# Minibinder recognition of a viral tail completion protein

A protein surface that mixes exposed hydrocarbon with charged and polar groups poses a double problem: a partner must cover the greasy patches while replacing the hydrogen bonds of the water it displaces. The tail completion protein of a prokaryotic dsDNA virus offered such a surface, spread over strands and loops. A 92-residue minibinder was modelled against it, and each mutant was compared with the parent, the best design at that point. All structures and binding effects here were computed, and only experiment could confirm them.

Target sequence: MAVTYSNNFNNIIDKLMEIIKVEVPVPVVKATTKDPMLKANQSIRIIPNGSTLVTYASHMEQREYSMTIQYIFLDKREDRNFLDHVMANTSQLEALIHDNITMTLSDTNSTRAFDLRMDEMELDADVDEEGYFVVEYSFSCQHIGNQA

Starting binder sequence: SLRELRIVEEKIVDRKELDELIKKSIRLYFELFEGVQVEFQKVSDDVAALFIYRRRRLAALLLIVREGDRYRVQIQEQFESEEDRELVRRRR

Computed backbone of the complex, before any changes:
Amino acid sequence: MAVTYSNNFNNIIDKLMEIIKVEVPVPVVKATTKDPMLKANQSIRIIPNGSTLVTYASHMEQREYSMTIQYIFLDKREDRNFLDHVMANTSQLEALIHDNITMTLSDTNSTRAFDLRMDEMELDADVDEEGYFVVEYSFSCQHIGNQA
Amino acid sequence: SLRELRIVEEKIVDRKELDELIKKSIRLYFELFEGVQVEFQKVSDDVAALFIYRRRRLAALLLIVREGDRYRVQIQEQFESEEDRELVRRRR
Repeated sequence: MAVTYSNNFNNIIDKLMEIIKVEVPVPVVKATTKDPMLKANQSIRIIPNGSTLVTYASHMEQREYSMTIQYIFLDKREDRNFLDHVMANTSQLEALIHDNITMTLSDTNSTRAFDLRMDEMELDADVDEEGYFVVEYSFSCQHIGNQA
Repeated sequence: SLRELRIVEEKIVDRKELDELIKKSIRLYFELFEGVQVEFQKVSDDVAALFIYRRRRLAALLLIVREGDRYRVQIQEQFESEEDRELVRRRR
């Protein structure tokens, strides 16, 4: 009798990165807050925070997954157009997420992440490394999968 | 919290009761709200989900788990207002 293995959190993050990369032409990486910033004019980091169990039944579990999305710019506030540039690009990301009410994962049963939320945003979030302007989002979704 | 999916009902039903519960749930949302969309997905051989969206936001989830010849159905709901919650509660 074989136990089906899946890494649902990683599958969710991989699909989110895939969706973003289609429309937003910047490096997109999974990271921790301890990782150094990419040397790029713009980049996006997805930082997994954790998950909580919502419900559990025979052969299934429903979990809520939480992560932080950082849209990272080289800080060029001396350019008077910089903030307009930031707002234009972040609005593009926001619209993309809003247009995706579910995400179909690349797993055996093509399961879905649902109830996608990106409700909170912070401009110029504090980060350890100088020289960057960071727009930070709280992102969450839910998933129903097989019990491992 | 109104905007957090919460389990509002759990039942064990036969196939006929399941079909009626699905129909009633869909009809309830279409009658009460605008912008309703419905999606059904098989999660596995024994697990299915019915998603009910309102204006592109998830409003309800029917989690359907087959247990032998019966089905365990868990209804989860979230609302943007107390008024919406009460409307659904009274109809259910």

Every edited position belonged to the binder.

(1) In p.Glu39Tyr + p.Leu61Phe, both edits introduced rings. Glu39, on the second strand, had formed a salt bridge with target Arg112, and Leu61, on the fourth, had rested on target Phe114 and Ile144. Predicted affinity decreased relative to the parent, and no reliable bound arrangement emerged. Lost charge pairing or crowding at position 61 could have been responsible.

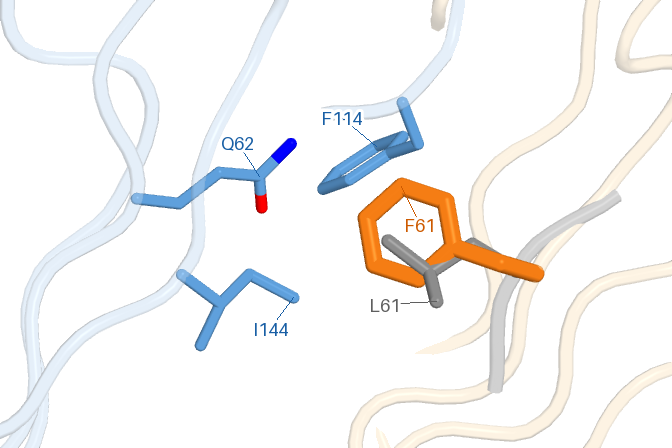
The p.Leu61Phe edit near target Gln62, Phe114 and Ile144, with the old side chain gray, the new one orange and target residues blue. Throughout, dashed lines are the polar contacts of just the one model drawn; a bond that most other predictions lack is treated as absent in the text.

(2) The mutant p.Ile7Leu + p.Leu58Val altered a first-strand residue that grazed target Thr55 and a fourth-strand residue lying against target Phe114 and Asp115. The model indicated essentially unaltered binding, and the parent stayed. Leu7 made no lasting contact. Val58 kept both neighbours and added a backbone hydrogen bond to Asp115, while binder Gln78 lost its bond to that residue, perhaps an even exchange.

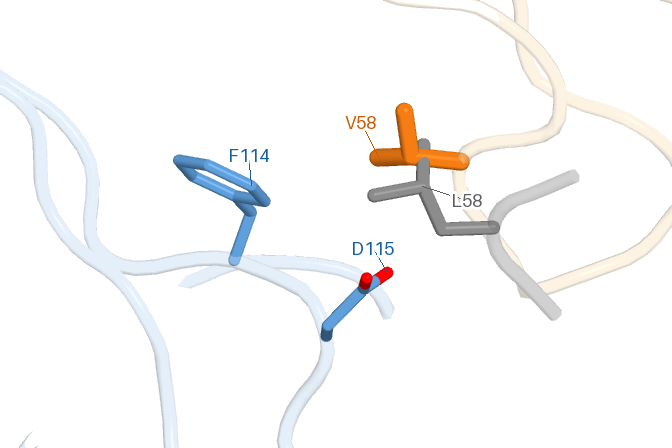
The p.Leu58Val edit beside target Phe114 and Asp115.

(3) In p.Arg57Glu + p.Leu61Pro + p.Gln76Asn, Arg57 had stood near the like charge of target Arg117, Leu61 had covered target Phe114 and Ile144, and Gln76, on the fifth strand, had hydrogen-bonded to target Gln62. Computed binding dropped sharply, leaving no dependable placement. Proline lacks the backbone NH that strand pairing needs, and asparagine has less reach than glutamine; either might have outweighed any relief of repulsion.

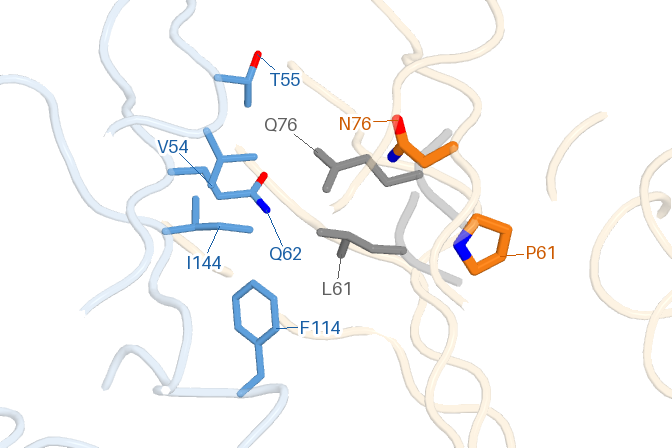
The p.Leu61Pro and p.Gln76Asn edits laid onto the parent's pose, near target Thr55, Gln62, Phe114 and Ile144.

(4) The edits p.Leu61Ala + p.Leu63Phe redistributed bulk along the fourth strand. Both leucines had touched target Ile144, with Leu61 also meeting Phe114 and Leu63 meeting Met60. In predicted binding, this mutant was impaired, and its position on the target was uncertain. A ring at 63 probably could not substitute for carbon removed at 61, and may itself have been too large.

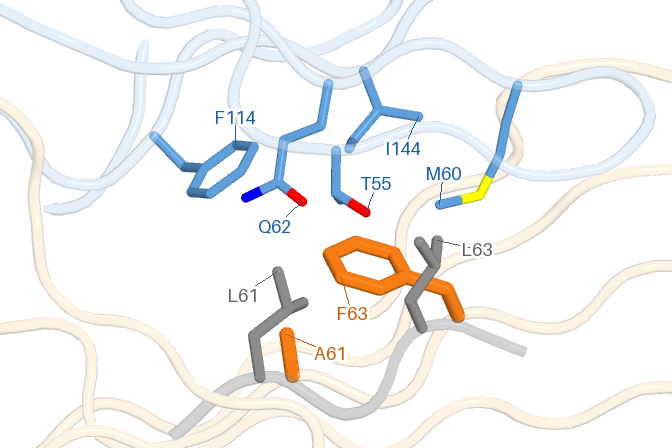
The p.Leu63Phe and p.Leu61Ala edits near target Met60, Phe114 and Ile144.

(5) In p.Phe51Trp + p.Tyr53Phe, two third-strand rings changed; Phe51 had lain on target Phe114 and Tyr53 on target Ile101. With these edits applied, binding was presumably reduced. Trp51 reached Ile144 as well as Phe114, Phe53 shifted to Thr102, and binder Gln41 lost touch with target Arg112. The larger indole may have displaced its neighbours despite its added contact.

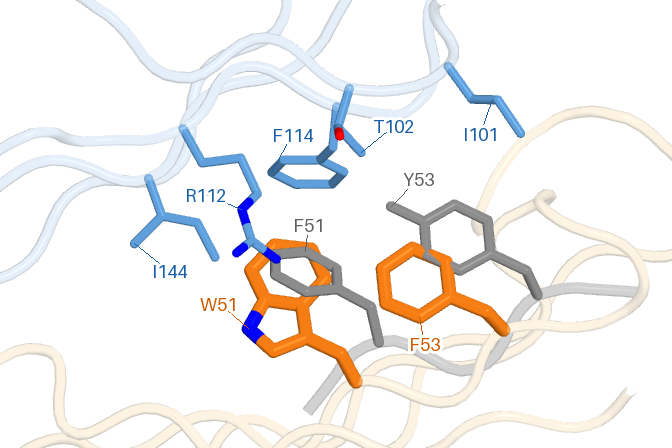
The p.Tyr53Phe and p.Phe51Trp edits among target Ile101, Thr102, Phe114 and Ile144.

(6) The mutant p.Glu39Ala + p.Gln41Asn + p.Tyr53His shortened both second-strand residues that met target Arg112 and replaced the ring over target Ile101. Modelled affinity was roughly maintained, so the parent was kept. Asn41 and His53 preserved the old contacts, whereas Ala39 only brushed Arg112. The salt bridge seemed dispensable in this combination, perhaps because exposed ion pairs compete with water.

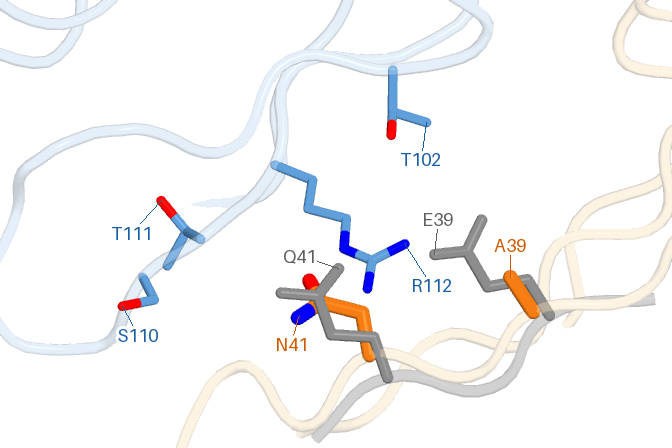
The p.Gln41Asn and p.Glu39Ala edits near target Thr111 and Arg112.

(7) In p.Gln76Val + p.Gln78Leu, hydrocarbon replaced two fifth-strand amides. Gln76 had hydrogen-bonded to target Gln62, and Gln78 to target Asp115 and Arg117. The model returned severely impaired binding and no convincing complex. Neither new side chain could make hydrogen bonds, so covering these polar target groups would probably have stripped their water without compensation.

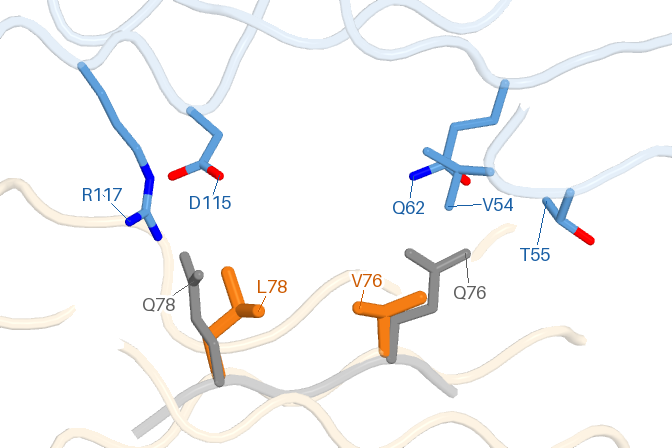
The p.Gln78Leu and p.Gln76Val edits laid onto the parent's pose, near target Gln62, Asp115 and Arg117.

(8) The edits p.Asp14Ser + p.Leu61Val involved a loop residue away from the interface and the leucine over target Phe114 and Ile144. Predicted binding stayed about level, and neither edit was retained. Ser14 remained out of contact, and Val61 only skimmed the two hydrophobic residues. A slightly smaller aliphatic group, well suited to a strand, evidently sufficed.

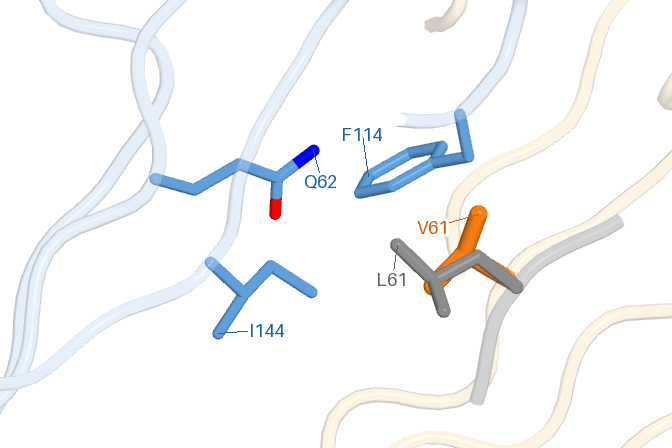
The p.Leu61Val edit near target Gln62, Phe114 and Ile144.

(9) In p.Val43Met + p.Tyr53Ser + p.Gln78Asp, second-strand Val43 had touched target Ile144, Tyr53 had covered target Ile101, and Gln78 had bonded to target Asp115 and Arg117. Computed binding was effectively unchanged, and the parent stood. Met43 extended to Met60, Asp78 formed a salt bridge with Arg117, and binder Arg56 paired with target Asp99. Against these gains, Ser53 hardly reached Ile101 and binder Leu63 left target Met60, so the effects may have cancelled.

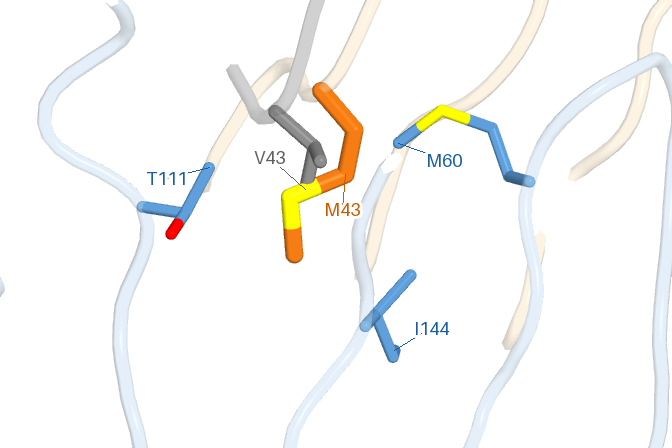
The p.Val43Met edit near target Met60, Thr111 and Ile144.

(10) The mutant p.Leu58Tyr + p.Gln76Ser + p.Gln78Glu replaced the leucine against target Phe114 and Asp115, together with the glutamines bonded to target Gln62, Asp115 and Arg117. Binding was predicted to be greatly reduced, with no trustworthy pose. Since an acid at 78 had been tolerated in mutant 9, the bulky Tyr58 or a Ser76 too short for Gln62 seemed likelier causes.

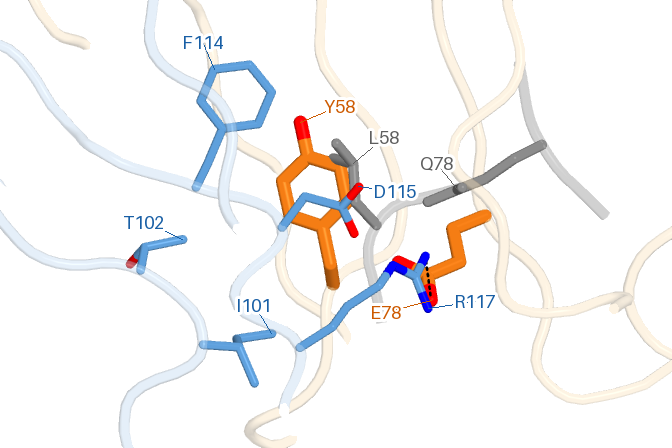
The p.Leu58Tyr and p.Gln78Glu edits near target Phe114, Asp115 and Arg117.

(11) In p.Gln41Asp + p.Tyr53Phe, an acid replaced the amide against target Arg112, and the ring on target Ile101 lost its hydroxyl. Predicted affinity increased, and this mutant became the parent. Asp41 stayed against Arg112, where its charge was complementary, and Phe53 covered both Ile101 and Thr102. Either could have helped. Phe53 had also appeared in mutant 5, which cast suspicion on Trp51 for that earlier loss.

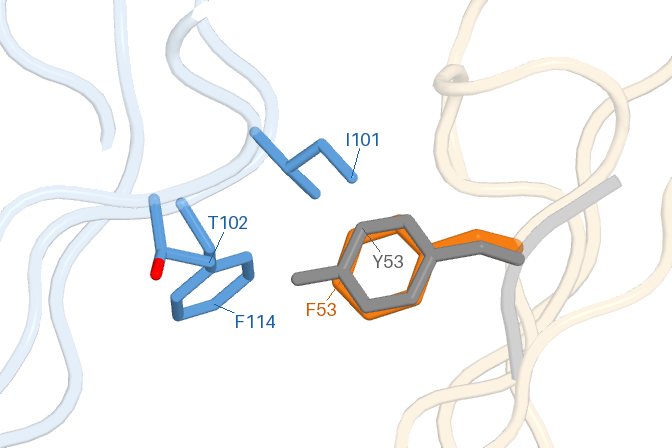
The p.Tyr53Phe edit near target Ile101, Thr102 and Phe114.

(12) The edits p.Asp46Tyr + p.Val47Leu enlarged a loop residue with no stable target contact and its third-strand neighbour, which sat on target Met60. The model indicated weaker binding. Tyr46 grazed His59 and Leu47 added Ile144, but binder Val43 lost its own contact with that isoleucine. The extra bulk may merely have displaced existing packing.

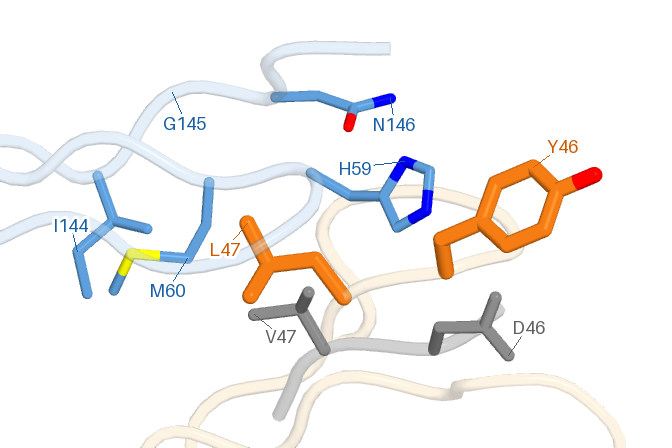
The p.Val47Leu and p.Asp46Tyr edits near target His59, Met60 and Ile144.

(13) In p.Phe30Arg + p.Leu63Ala, Phe30 lay in the first helix, clear of the target, while Leu63 rested on target Met60. Computed binding rose markedly, and both edits passed into the parent. Arg30 made no steady contact, and Ala63 only lightly touched Met60 and Ile144. Elsewhere, binder Ile7 settled on target Thr55, and binder Val43 gained packing on target Gly145 and a backbone hydrogen bond to Asn109. Removing bulk at 63 plausibly let the sheet seat differently, although an indirect contribution from Arg30 could not be excluded.

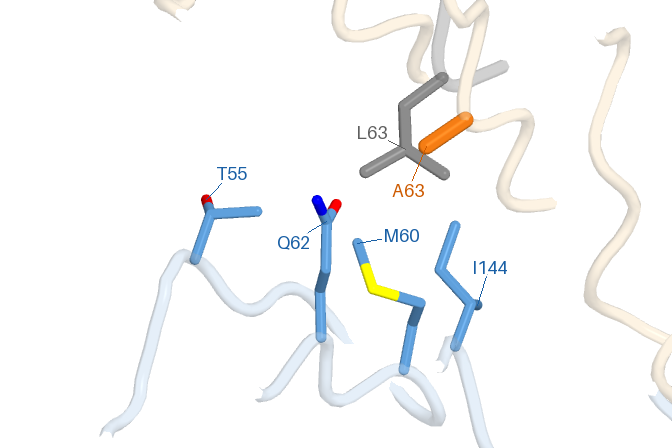
The p.Leu63Ala edit near target Thr55, Met60, Gln62 and Ile144.

(14) The mutant p.Ser44Leu + p.Leu61Phe enlarged a second-strand serine against target Asn146 and the leucine on target Phe114 and Ile144. In the prediction, it was strongly impaired. Leu44 spread over Asn109, Gly145 and Asn146, and Phe61 kept the leucine's partners, but binder Val43 lost both newly gained interactions. Larger side chains had probably propped the surfaces apart.

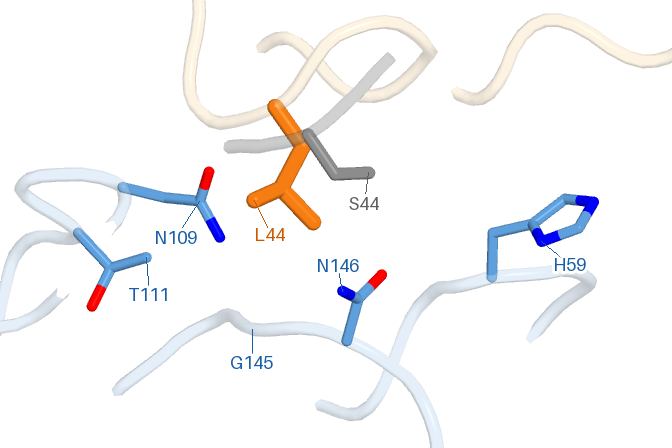
The p.Ser44Leu edit near target Asn109, Gly145 and Asn146.

(15) In p.Glu39Tyr + p.Asp46Leu, two acids were removed: Glu39 had paired with target Arg112, and Asp46 now brushed target His59. Binding was presumably much reduced, and the model found no secure placement. Because alanine had been tolerated at 39, the lost salt bridge alone seemed an insufficient explanation; hydrophobic bulk at either site may have mattered more.

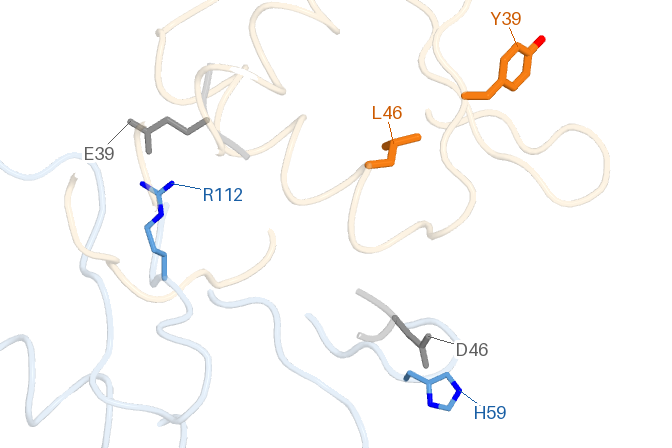
The p.Glu39Tyr and p.Asp46Leu edits laid onto the parent's pose, near target His59 and Arg112.

(16) The edits p.Arg3Ser + p.Asp46Gly trimmed two loop residues. Arg3 had made a backbone hydrogen bond to target Arg117, and Asp46 had grazed target His59. Expected affinity was about maintained, and the parent was kept. Both contacts survived, while binder Val65 met target His59 and binder Glu67 bonded to target Ser58. A bond made through the main chain apparently had little need of the arginine side chain.

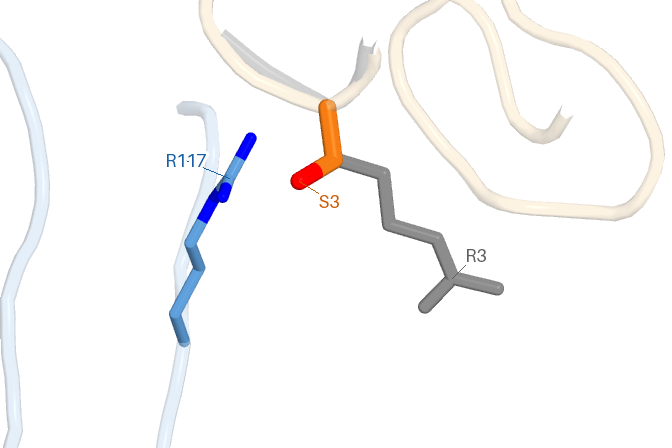
The p.Arg3Ser edit beside target Arg117.

(17) In p.Val43Ala + p.Phe53Tyr + p.Arg56Gly, Val43 had packed against target Ile144 and Gly145 and bonded through its backbone to Asn109. Phe53 had covered target Ile101 and Thr102, and loop residue Arg56 had touched Ile101 and bonded to the backbone of target Asp99. The model reported impaired binding. Ala43 kept only the backbone bond, Tyr53 touched only Ile101, and Gly56 scarcely reached it. The accumulated losses probably explained the decline.

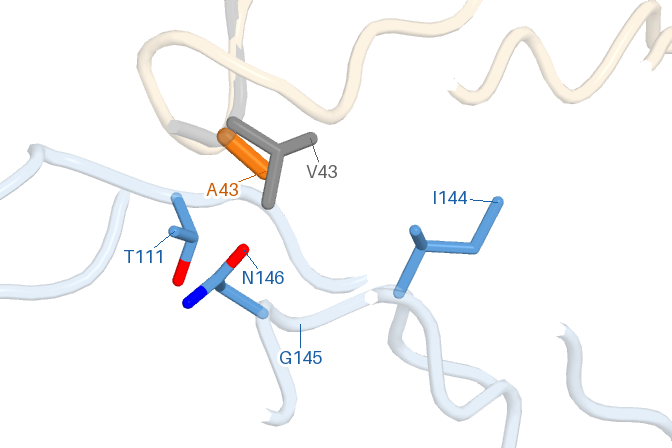
The p.Val43Ala edit near target Thr111, Ile144, Gly145 and Asn146.

(18) The mutant p.Arg15Glu + p.Glu31Asp + p.Glu39Asp changed two helix residues away from the target and shortened the acid paired with target Arg112. Predicted binding rose, and all three edits were carried forward. Asp39 kept the salt bridge. Binder Asp41 gave up its own ion pair with Arg112 but bonded to that residue's backbone and packed against Thr111, while binder Val43 reached target Asn146. The shorter acid may have let the strand settle closer, though the helix edits, still out of contact, could also have contributed.

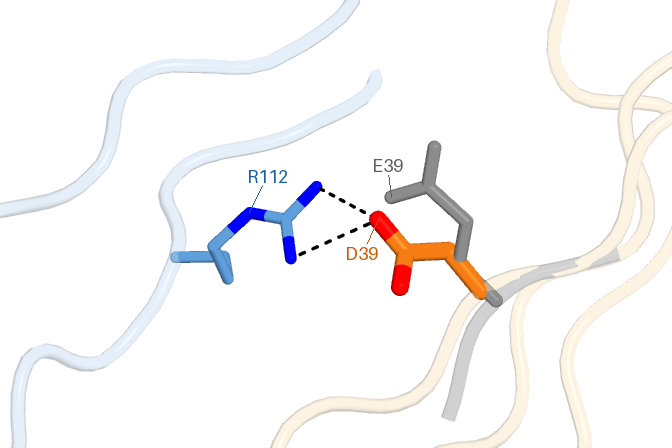
The p.Glu39Asp edit beside target Arg112.

(19) In p.Ser44Arg + p.Gln76Arg, long cations replaced the residues hydrogen-bonded to target Asn146 and Gln62, respectively. Computed binding was severely impaired, and no credible complex formed. Arginine was probably too long to reproduce these close polar contacts, though the two edits could not be separated.

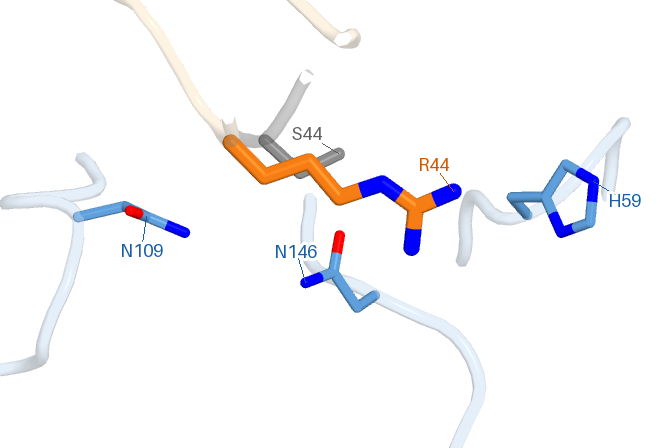
The p.Ser44Arg edit near target His59, Asn109 and Asn146.

The best design overall was mutant 18, with a confidently modelled interface and far better predicted binding than the start. It carried p.Arg15Glu + p.Phe30Arg + p.Glu31Asp + p.Glu39Asp + p.Gln41Asp + p.Tyr53Phe + p.Leu63Ala.

Final binder sequence: SLRELRIVEEKIVDEKELDELIKKSIRLYRDLFEGVQVDFDKVSDDVAALFIFRRRRLAALLAIVREGDRYRVQIQEQFESEEDRELVRRRR

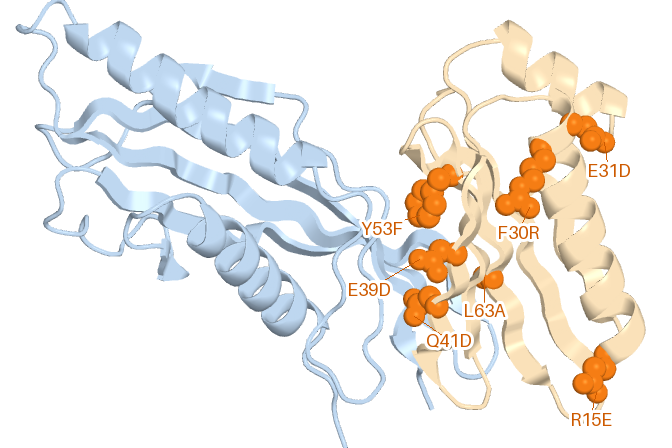
The final complex, with the target pale blue, the binder pale orange and side chains that differ from the start as orange spheres.

Taken together, the predictions favored a binder sheet with hydrophobic groups of moderate size. Binder Val43, Val47, Phe51, Leu58 and Leu61 covered the target's Met60, Phe114 and Ile144, and Phe53 lay over its Ile101 and Thr102. The best designs had alanine at 63, and valine was tolerated at 58 and 61.

Around that core, the predictions favored fitted polar groups: short acids at binder positions 39 and 41 beside target Arg112, a small serine at 44 for target Asn146, Arg56 for target Asp99, and fifth-strand glutamines at 74, 76 and 78 for target Thr55, Gln62 and the Asp115–Arg117 pair. Every mutant lacking Gln76 fared far worse, although each carried other edits. With the same caveat, the predictions argued against proline within a strand, aromatic rings at 39, 61 or 63, and larger side chains at 44, 46 or 51.